# Mutations of a nanobody against a Micromonospora HEAT repeat domain-containing protein

Target sequence: MTFPSLPPLRPGTHLTPEDGACLMELVSLIAGEPFSDHPRCTDPTLATIARVVNDALSDSSRQALVPLAGTLVGRAGDPARLAPRLVSTCLTVTQQRLPRPSRTLQRHLRRAVRRAAAQRQPRSAWIVRLTAWLYARGPAQQAITAMIMAVRRLPAKERDRALLQVFSAAVTVTYPAARRDWARRVQQPRSSERAPVVLGPRERMS

Starting nanobody, numbered sequentially rather than by an antibody scheme: QVQLVESGGGLVQPGRSLRLSCAASGYTLKDELIAWYRQAPGKQRELVASILNEDLIAYADSVKGRFTISRDNGKNTVYLQMNSLKPEDTAVYYCNVPVENYWGQGTQVTVSS

Modelled complex:
Amino acid sequence: MTFPSLPPLRPGTHLTPEDGACLMELVSLIAGEPFSDHPRCTDPTLATIARVVNDALSDSSRQALVPLAGTLVGRAGDPARLAPRLVSTCLTVTQQRLPRPSRTLQRHLRRAVRRAAAQRQPRSAWIVRLTAWLYARGPAQQAITAMIMAVRRLPAKERDRALLQVFSAAVTVTYPAARRDWARRVQQPRSSERAPVVLGPRERMS
Amino acid sequence: QVQLVESGGGLVQPGRSLRLSCAASGYTLKDELIAWYRQAPGKQRELVASILNEDLIAYADSVKGRFTISRDNGKNTVYLQMNSLKPEDTAVYYCNVPVENYWGQGTQVTVSS
């Protein structure tokens, strides 16, 4: 399959690729799905994080993110279980980048950690799924919004660094090293000269 | 004063390999998004490869399987290993830090029989 010349990444949502594309709209094209910022191929919480990162990045950093769009193709677990893990990881990274810790982010972080811990307890399947669904659709979204509002107060270059670290952490949580074998999917024919398109050392996951 | 210095370019025959280096001084490359671009004569500059960390590496379709980007934080250097070179890989190759908009001066790679 050959993609047409990819449009430059832009903030926001677009009607057609000729109007430009955000990161998740590009992912929809790569996956062969209808052009949309909500492709089915990506975990919905990860996709939300990617959209807000795309929208808040400077133009130069956004464009250099283009070849990494393929890392967002594919589901890698239960969305309800991923949501509190994604939120807790992303908020932790964000707090480390702020000049002063945010009390608002700390409240959201504690909620996410407690939610993740609660999901490890034995409970009725329907209650576990309902409460996880409610977290993912409400508190998780609120936490991501609070994160972006905090990051947007940073100077532009520090904001970009924070957003790129958030993106890296979110992808790493969603696709653990054992499941990030996209390097083998792009494997070259010559094994002795094979590029180690490695998804990274497992020991560096936070 | 920040400098990005590319090296390792040259004239090679098709099918051969080159390793480009991008050494930074006055700036730490660790945890930075780093990109390699190339510009062929009469063409626009195009993205070749990017690295955000060891887990997040990607390539343009035209170089997948032949090129490898890597980072050595101890030497504050990013590499581009280019194998199975083709005449269409002929270009000036640039190292870039997008967040800071830092660019190197470029290194010429010429693949010719």
């Amino acid at each position: 399959m050959t993609f047409p010349s990819l449009p430059p990444l832009r903030p926001g949502t677009h009607l057609t690729p000729e109007d430009g594309a955000c990161l998740m709209e590009l992912v929809s094209l790569i996956a062969g799905e209808p052009f949309s910022d909500h492709p089915r191929c990506t975990d919905p919480t990860l996709a939300t994080i990617a959209r807000v990162v795309n929208d808040a990045l400077s133009d130069s950093s956004r464009q250099a993110l283009v070849p990494l769009a393929g890392t967002l193709v594919g589901r890698a677990g239960d969305p309800a279980r991923l949501a509190p893990r994604l939120v807790s990881t992303c908020l932790t990274v964000t707090q480390q980048r702020l000049p002063r810790p945010s009390r608002t982010l700390q409240r959201h972080l504690r909620r996410a950690v407690r939610r993740a811990a609660a999901q490890r307890q034995p409970r009725s399947a329907w209650i576990v799924r309902l409460t996880a669904w409610l977290y993912a659709r409400g508190p998780a979204q609120q936490a991501i919004t609070a994160m972006i509002m905090a990051v947007r107060r940073l100077p532009a270059k520090e904001r970009d660094r924070a957003l790129l670290q958030v993106f890296s952490a979110a992808v790493t949580v969603t696709y653990p090293a054992a499941r990030r074998d996209w390097a083998r999917r792009v494997q070259q024919p010559r094994s002795s000269e094979r590029a180690p398109v490695v998804l990274g050392p497992r020991e560096r996951m936070s | 004063q920040v400098q990005l210095v590319e090296s390792g370019g040259g004239l090679v025959q098709p099918g051969r390999s080159l390793r480009l280096s991008c050494a930074a001084s006055g700036y730490t490359l660790k945890d930075e998004l780093i990109a390699w671009y190339r510009q062929a004569p009469g063409k626009q500059r195009e993205l070749v490869a990017s690295i955000l960390n060891e887990d997040l590496i990607a390539y343009a379709d035209s170089v997948k399987g032949r090129f490898t980007i890597s980072r050595d934080n101890g030497k504050n250097t990013v590499y581009l290993q280019m194998n199975s070179l083709k005449p269409e890989d002929t270009a000036v190759y640039y190292c870039n830090v997008p967040v800071e908009n830092y660019w190197g001066q470029g290194t010429q790679v010429t693949v010719s029989s």

All structures and binding outcomes described here are computational predictions, and none came from an assay.

## P98S

The first candidate carried P98S in CDR3, and computed binding went up sharply. Proline had packed on target A64 and formed a backbone hydrogen bond to target S60, whereas serine only grazed A64. The pose shifted: nanobody D31 packed on target Q165, and nanobody E32 traded its salt bridge with target R161 for packing. These contacts did not readily explain the gain. The candidate became the template.

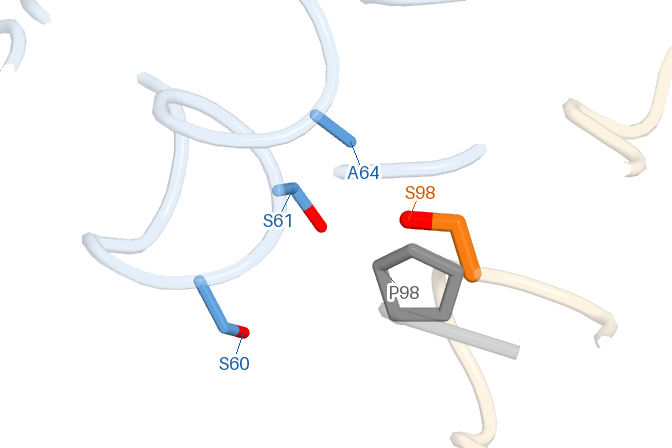
P98S beside target S60, S61 and A64, with the old side chain gray, the new one orange and target residues blue. Throughout, dashed lines are the polar contacts of just the one model drawn; some don't hold up in repeat predictions, and the text doesn't count them.

## D31L, L52Q and D55I

Combining D31L in CDR1 with L52Q and D55I in CDR2 greatly reduced predicted binding. Leucine at 31 could not keep aspartate's salt bridge with target R97 or hydrogen bond to Q165. Glutamine at 52 stayed against target S168 but left L164, while isoleucine at 55 exchanged target R75 for Y175 and A183. No single mutation could be blamed, and the template was retained.

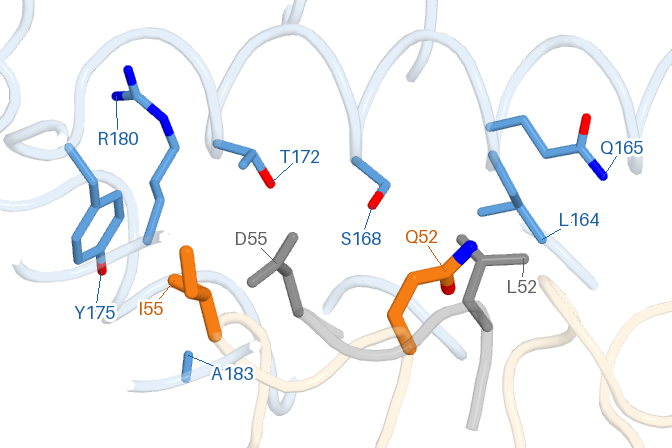
D55I and L52Q with target L164, S168, Y175 and A183 among the residues drawn.

## L52V

L52V alone was strongly disfavored by the calculation. Leucine had rested on target L164 and S168, but the valine candidate could not be placed reliably, leaving no contacts to compare. The shorter, β-branched side chain may have failed to reach that helix.

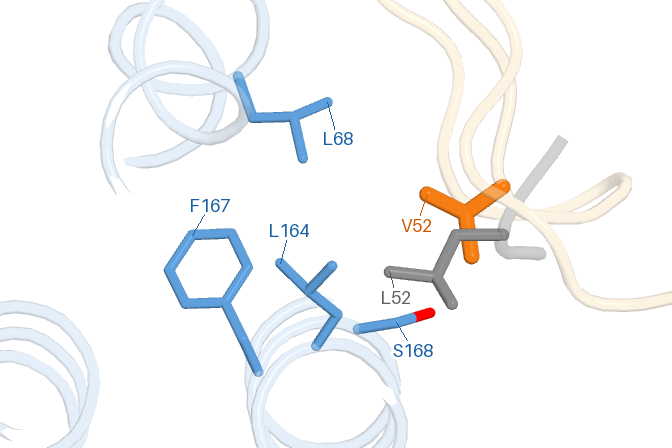
L52V with target L68, L164, F167 and S168.

## E32H

With E32H in CDR1, computed binding fell steeply. Histidine packed on target R161 as glutamate had, although nanobody L52 lost contact with target L164. Removing a negative charge beside an arginine was a plausible cause, even though the template showed no salt bridge there.

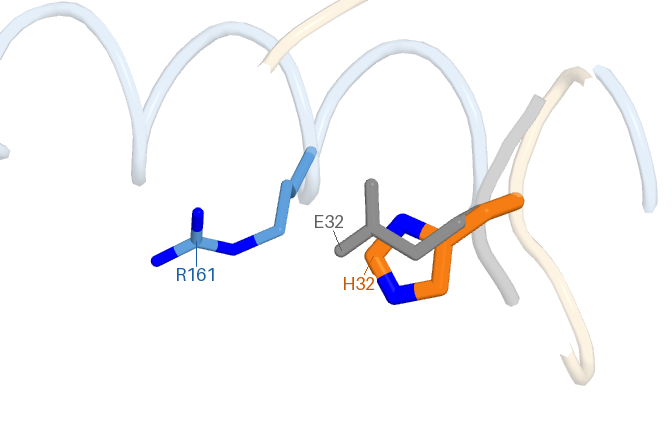
E32H beside target R161.

## E100I

The CDR3 mutation E100I was predicted to destabilize the complex substantially. Glutamate had formed salt bridges with target K157 and R161, whereas isoleucine merely packed on K157. In the shifted pose nanobody E32 paired with R161, apparently without compensating. This basic patch seemed to need a carboxylate at position 100.

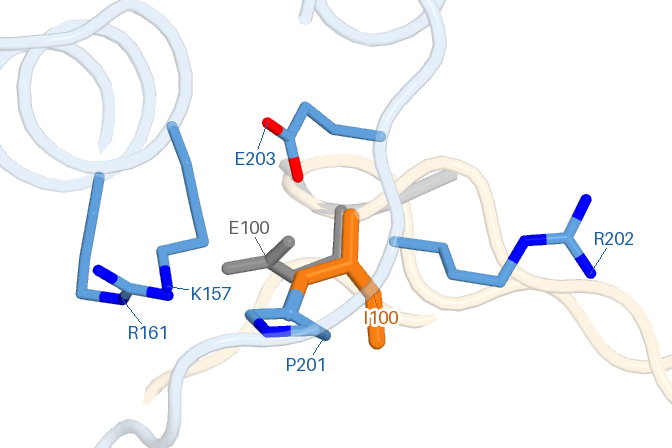
E100I with target K157 and R161, the old binder overlaid on the new pose.

## L33F, S98Q and V99N

A candidate with L33F in CDR1 and S98Q and V99N in CDR3 was expected to be a much weaker binder. Phenylalanine extended the packing at 33 from target A64 to L65 and L68, and glutamine packed on A64. Asparagine, however, only brushed target S61 and R161, where valine had lain against K157, D160 and R161. Losing that nonpolar support may have outweighed the additions, though the mutations were not separated.

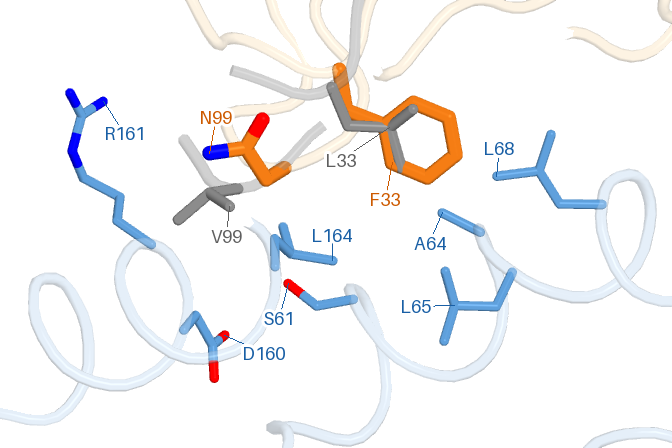
V99N and L33F with target S61, A64, L65, L68, D160, R161 and L164.

## I57L

I57L in CDR2 reduced predicted binding. Isoleucine had been in marginal contact with target L68 and T71, and leucine grazed only L68. The pose moved, parting nanobody D55 from target R75, but the small local change offered no clear explanation.

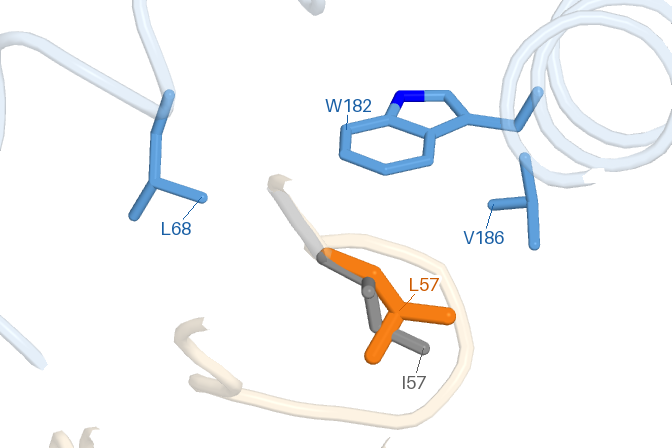
I57L with target L68, W182 and V186, the old binder overlaid on the new pose.

## L56V

Computed binding also went down with L56V in CDR2. Leucine had packed into a largely hydrophobic site formed by target L68, T71, F167, S168 and V171. Valine kept all but T71, and nanobody D55 again left target R75 as the pose shifted. The smaller side chain probably filled the site less completely.

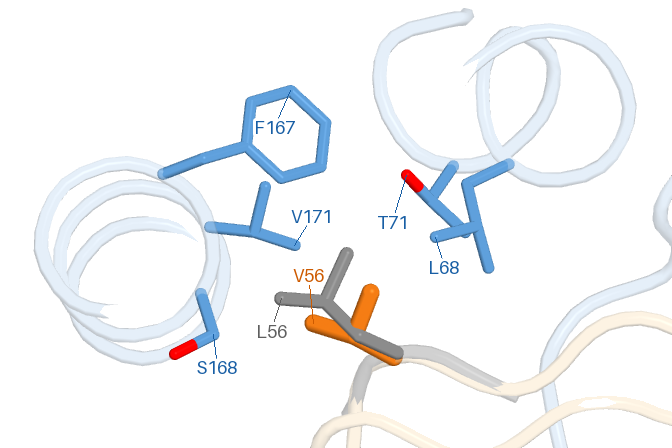
L56V among target L68, T71, F167, S168 and V171, the old binder overlaid on the new pose.

## D55I

On its own, D55I improved predicted binding. Aspartate's salt bridge with target R75 gave way to isoleucine packing on T172 and Y175 in a shifted pose. Covering a methyl group and an aromatic ring was apparently worth more than the ion pair. The result also suggested that the earlier loss with D31L, L52Q and D55I arose from position 31, position 52 or the combination. This candidate became the template.

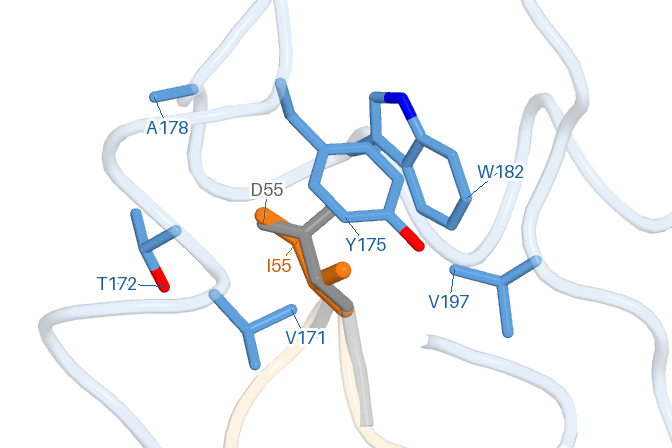
D55I with target V171, T172 and Y175 among the residues drawn, the old binder overlaid on the new pose.

## I57R, Y59T and S98P

I57R and Y59T in CDR2, together with the reversion S98P, were favored by the calculation. Arginine and threonine made only glancing contact with target L68 and P67, replacing similarly peripheral residues. Proline regained its backbone hydrogen bond to target S60 and packed on S60, S61 and A64. In the adjusted pose, nanobody L33 added target S61 and L65, and framework L47 added A64.

Closer seating on this helix may have explained the gain, but proline could not be credited alone, particularly as serine had been preferred in the starting background. All three mutations entered the template.

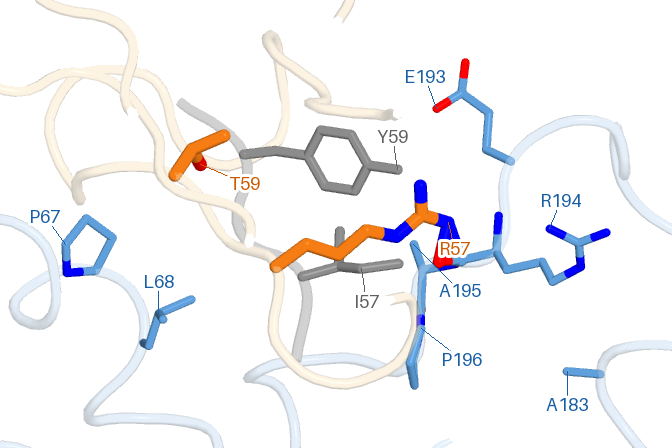
I57R and Y59T with target P67, L68 and A183 among the residues drawn.

## L56G

Predicted binding dropped sharply with L56G. Glycine hardly reached target L68 and T71 and lost leucine's contacts with F167, S168 and V171. The larger penalty for glycine than for valine supported the inference that this site needed hydrophobic bulk.

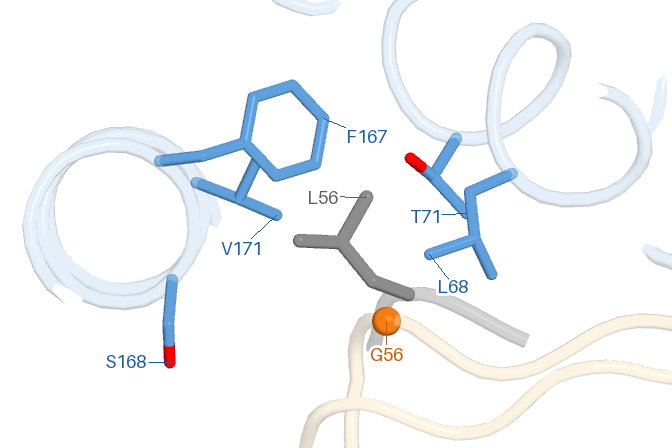
L56G with target L68, T71, F167, S168 and V171.

## A35M, S50I and P98R

A35M in CDR1, S50I in CDR2 and P98R left predicted binding essentially unchanged. All three new side chains packed on target A64, which alanine at 35 had only skimmed. Isoleucine kept serine's packing on target P67 and L68 but lost its hydrogen bond to the A64 backbone, and arginine lost proline's bond to S60. Added packing may have offset the missing polar contacts. The template stayed as it was.

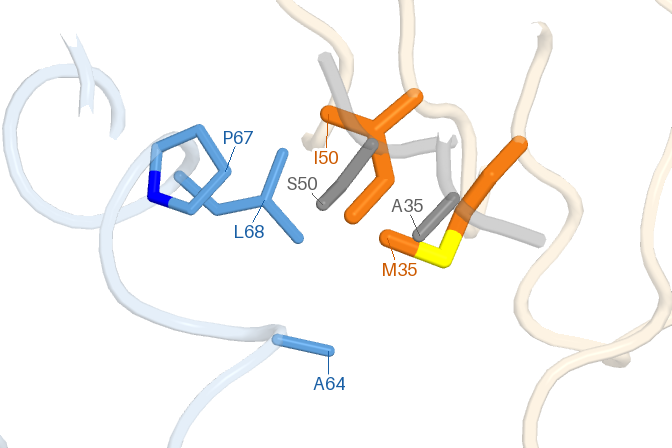
S50I and A35M with target A64, P67 and L68.

## A58I

A58I in CDR2 was predicted to destabilize the complex markedly. Alanine had fitted against target P67 and L68, while isoleucine reached only P67. Nanobody L33, L47 and S50 also lost contact with target L65, A64 and L68, respectively, suggesting that the extra bulk pushed the nanobody away from this helix.

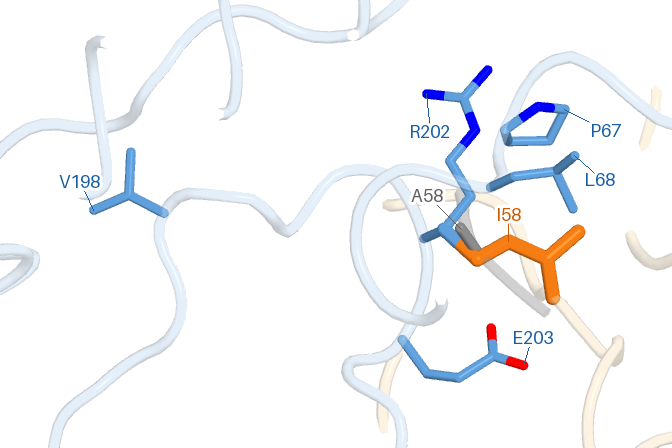
A58I with target P67 and L68 among the residues drawn.

## Y27E, A35V and S50F

The calculation strongly disfavored Y27E and A35V in CDR1 combined with S50F, and yielded no trustworthy pose. In the template, Y27 had hydrogen-bonded to target R161, and A35 and S50 had faced target A64. Crowding by phenylalanine was conceivable, but the cause remained unresolved.

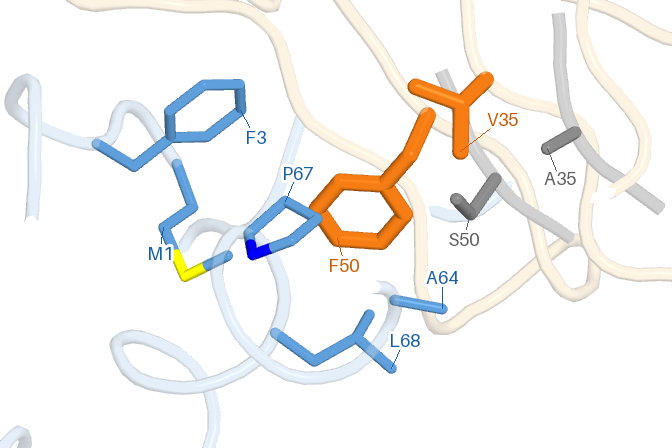
S50F and A35V with target M1, F3, A64, P67 and L68.

## P98W

P98W gave a candidate expected to be a weaker binder. Tryptophan hydrogen-bonded to the backbone of target S60 and packed on Q63 and A64, but lacked proline's packing on S60 and S61. Nanobody L33 lost target S61 and L65, and nanobody Y27 lost its bond to R161. The large ring may have displaced these neighbors, and the mutation was not kept.

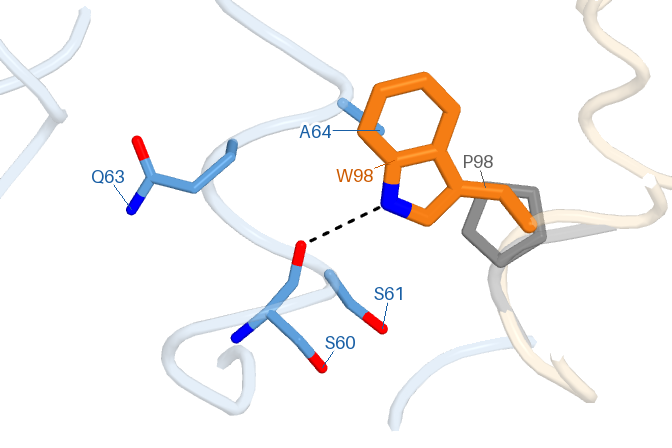
P98W with target S60, S61, Q63 and A64.

## The design carrying D55I, I57R and Y59T

The best design carried D55I, I57R and Y59T, with proline restored at 98. Its interface was modelled with confidence, and its predicted binding was far better than that of the starting nanobody.

Final sequence: QVQLVESGGGLVQPGRSLRLSCAASGYTLKDELIAWYRQAPGKQRELVASILNEILRATADSVKGRFTISRDNGKNTVYLQMNSLKPEDTAVYYCNVPVENYWGQGTQVTVSS

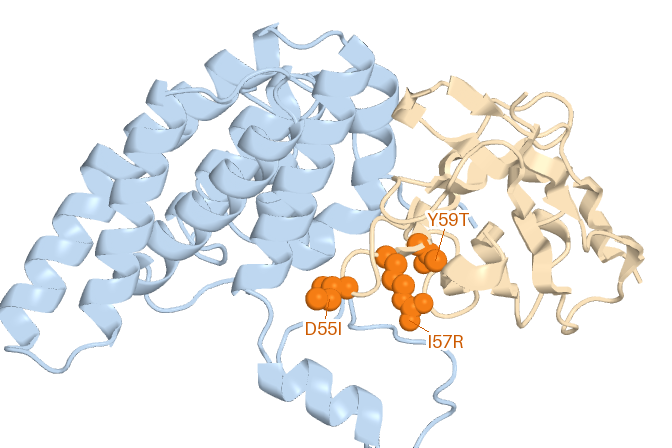
The whole final complex, with the target pale blue, the nanobody pale orange and side chains differing from the start as orange spheres.

Against this target, the predictions favored a hydrophobic CDR2: leucine at 52 on target L164 and S168, isoleucine at 55 on T172 and Y175, and leucine at 56 between L68 and V171. Small alanine at 58 suited target P67 and L68. They also favored acidic residues at nanobody positions 32 and 100, facing the basic patch of target K157 and R161, where nanobody Y27 and V99 added contacts in the best design.

Nanobody L33, L47, S50 and P98 lined the target helix from S60 to L68, although the preference at 98 appeared to depend on the background. The calculations argued against shortening L52 or L56, removing the negative charge at 32 or 100, and introducing bulk such as isoleucine at 58 or tryptophan at 98.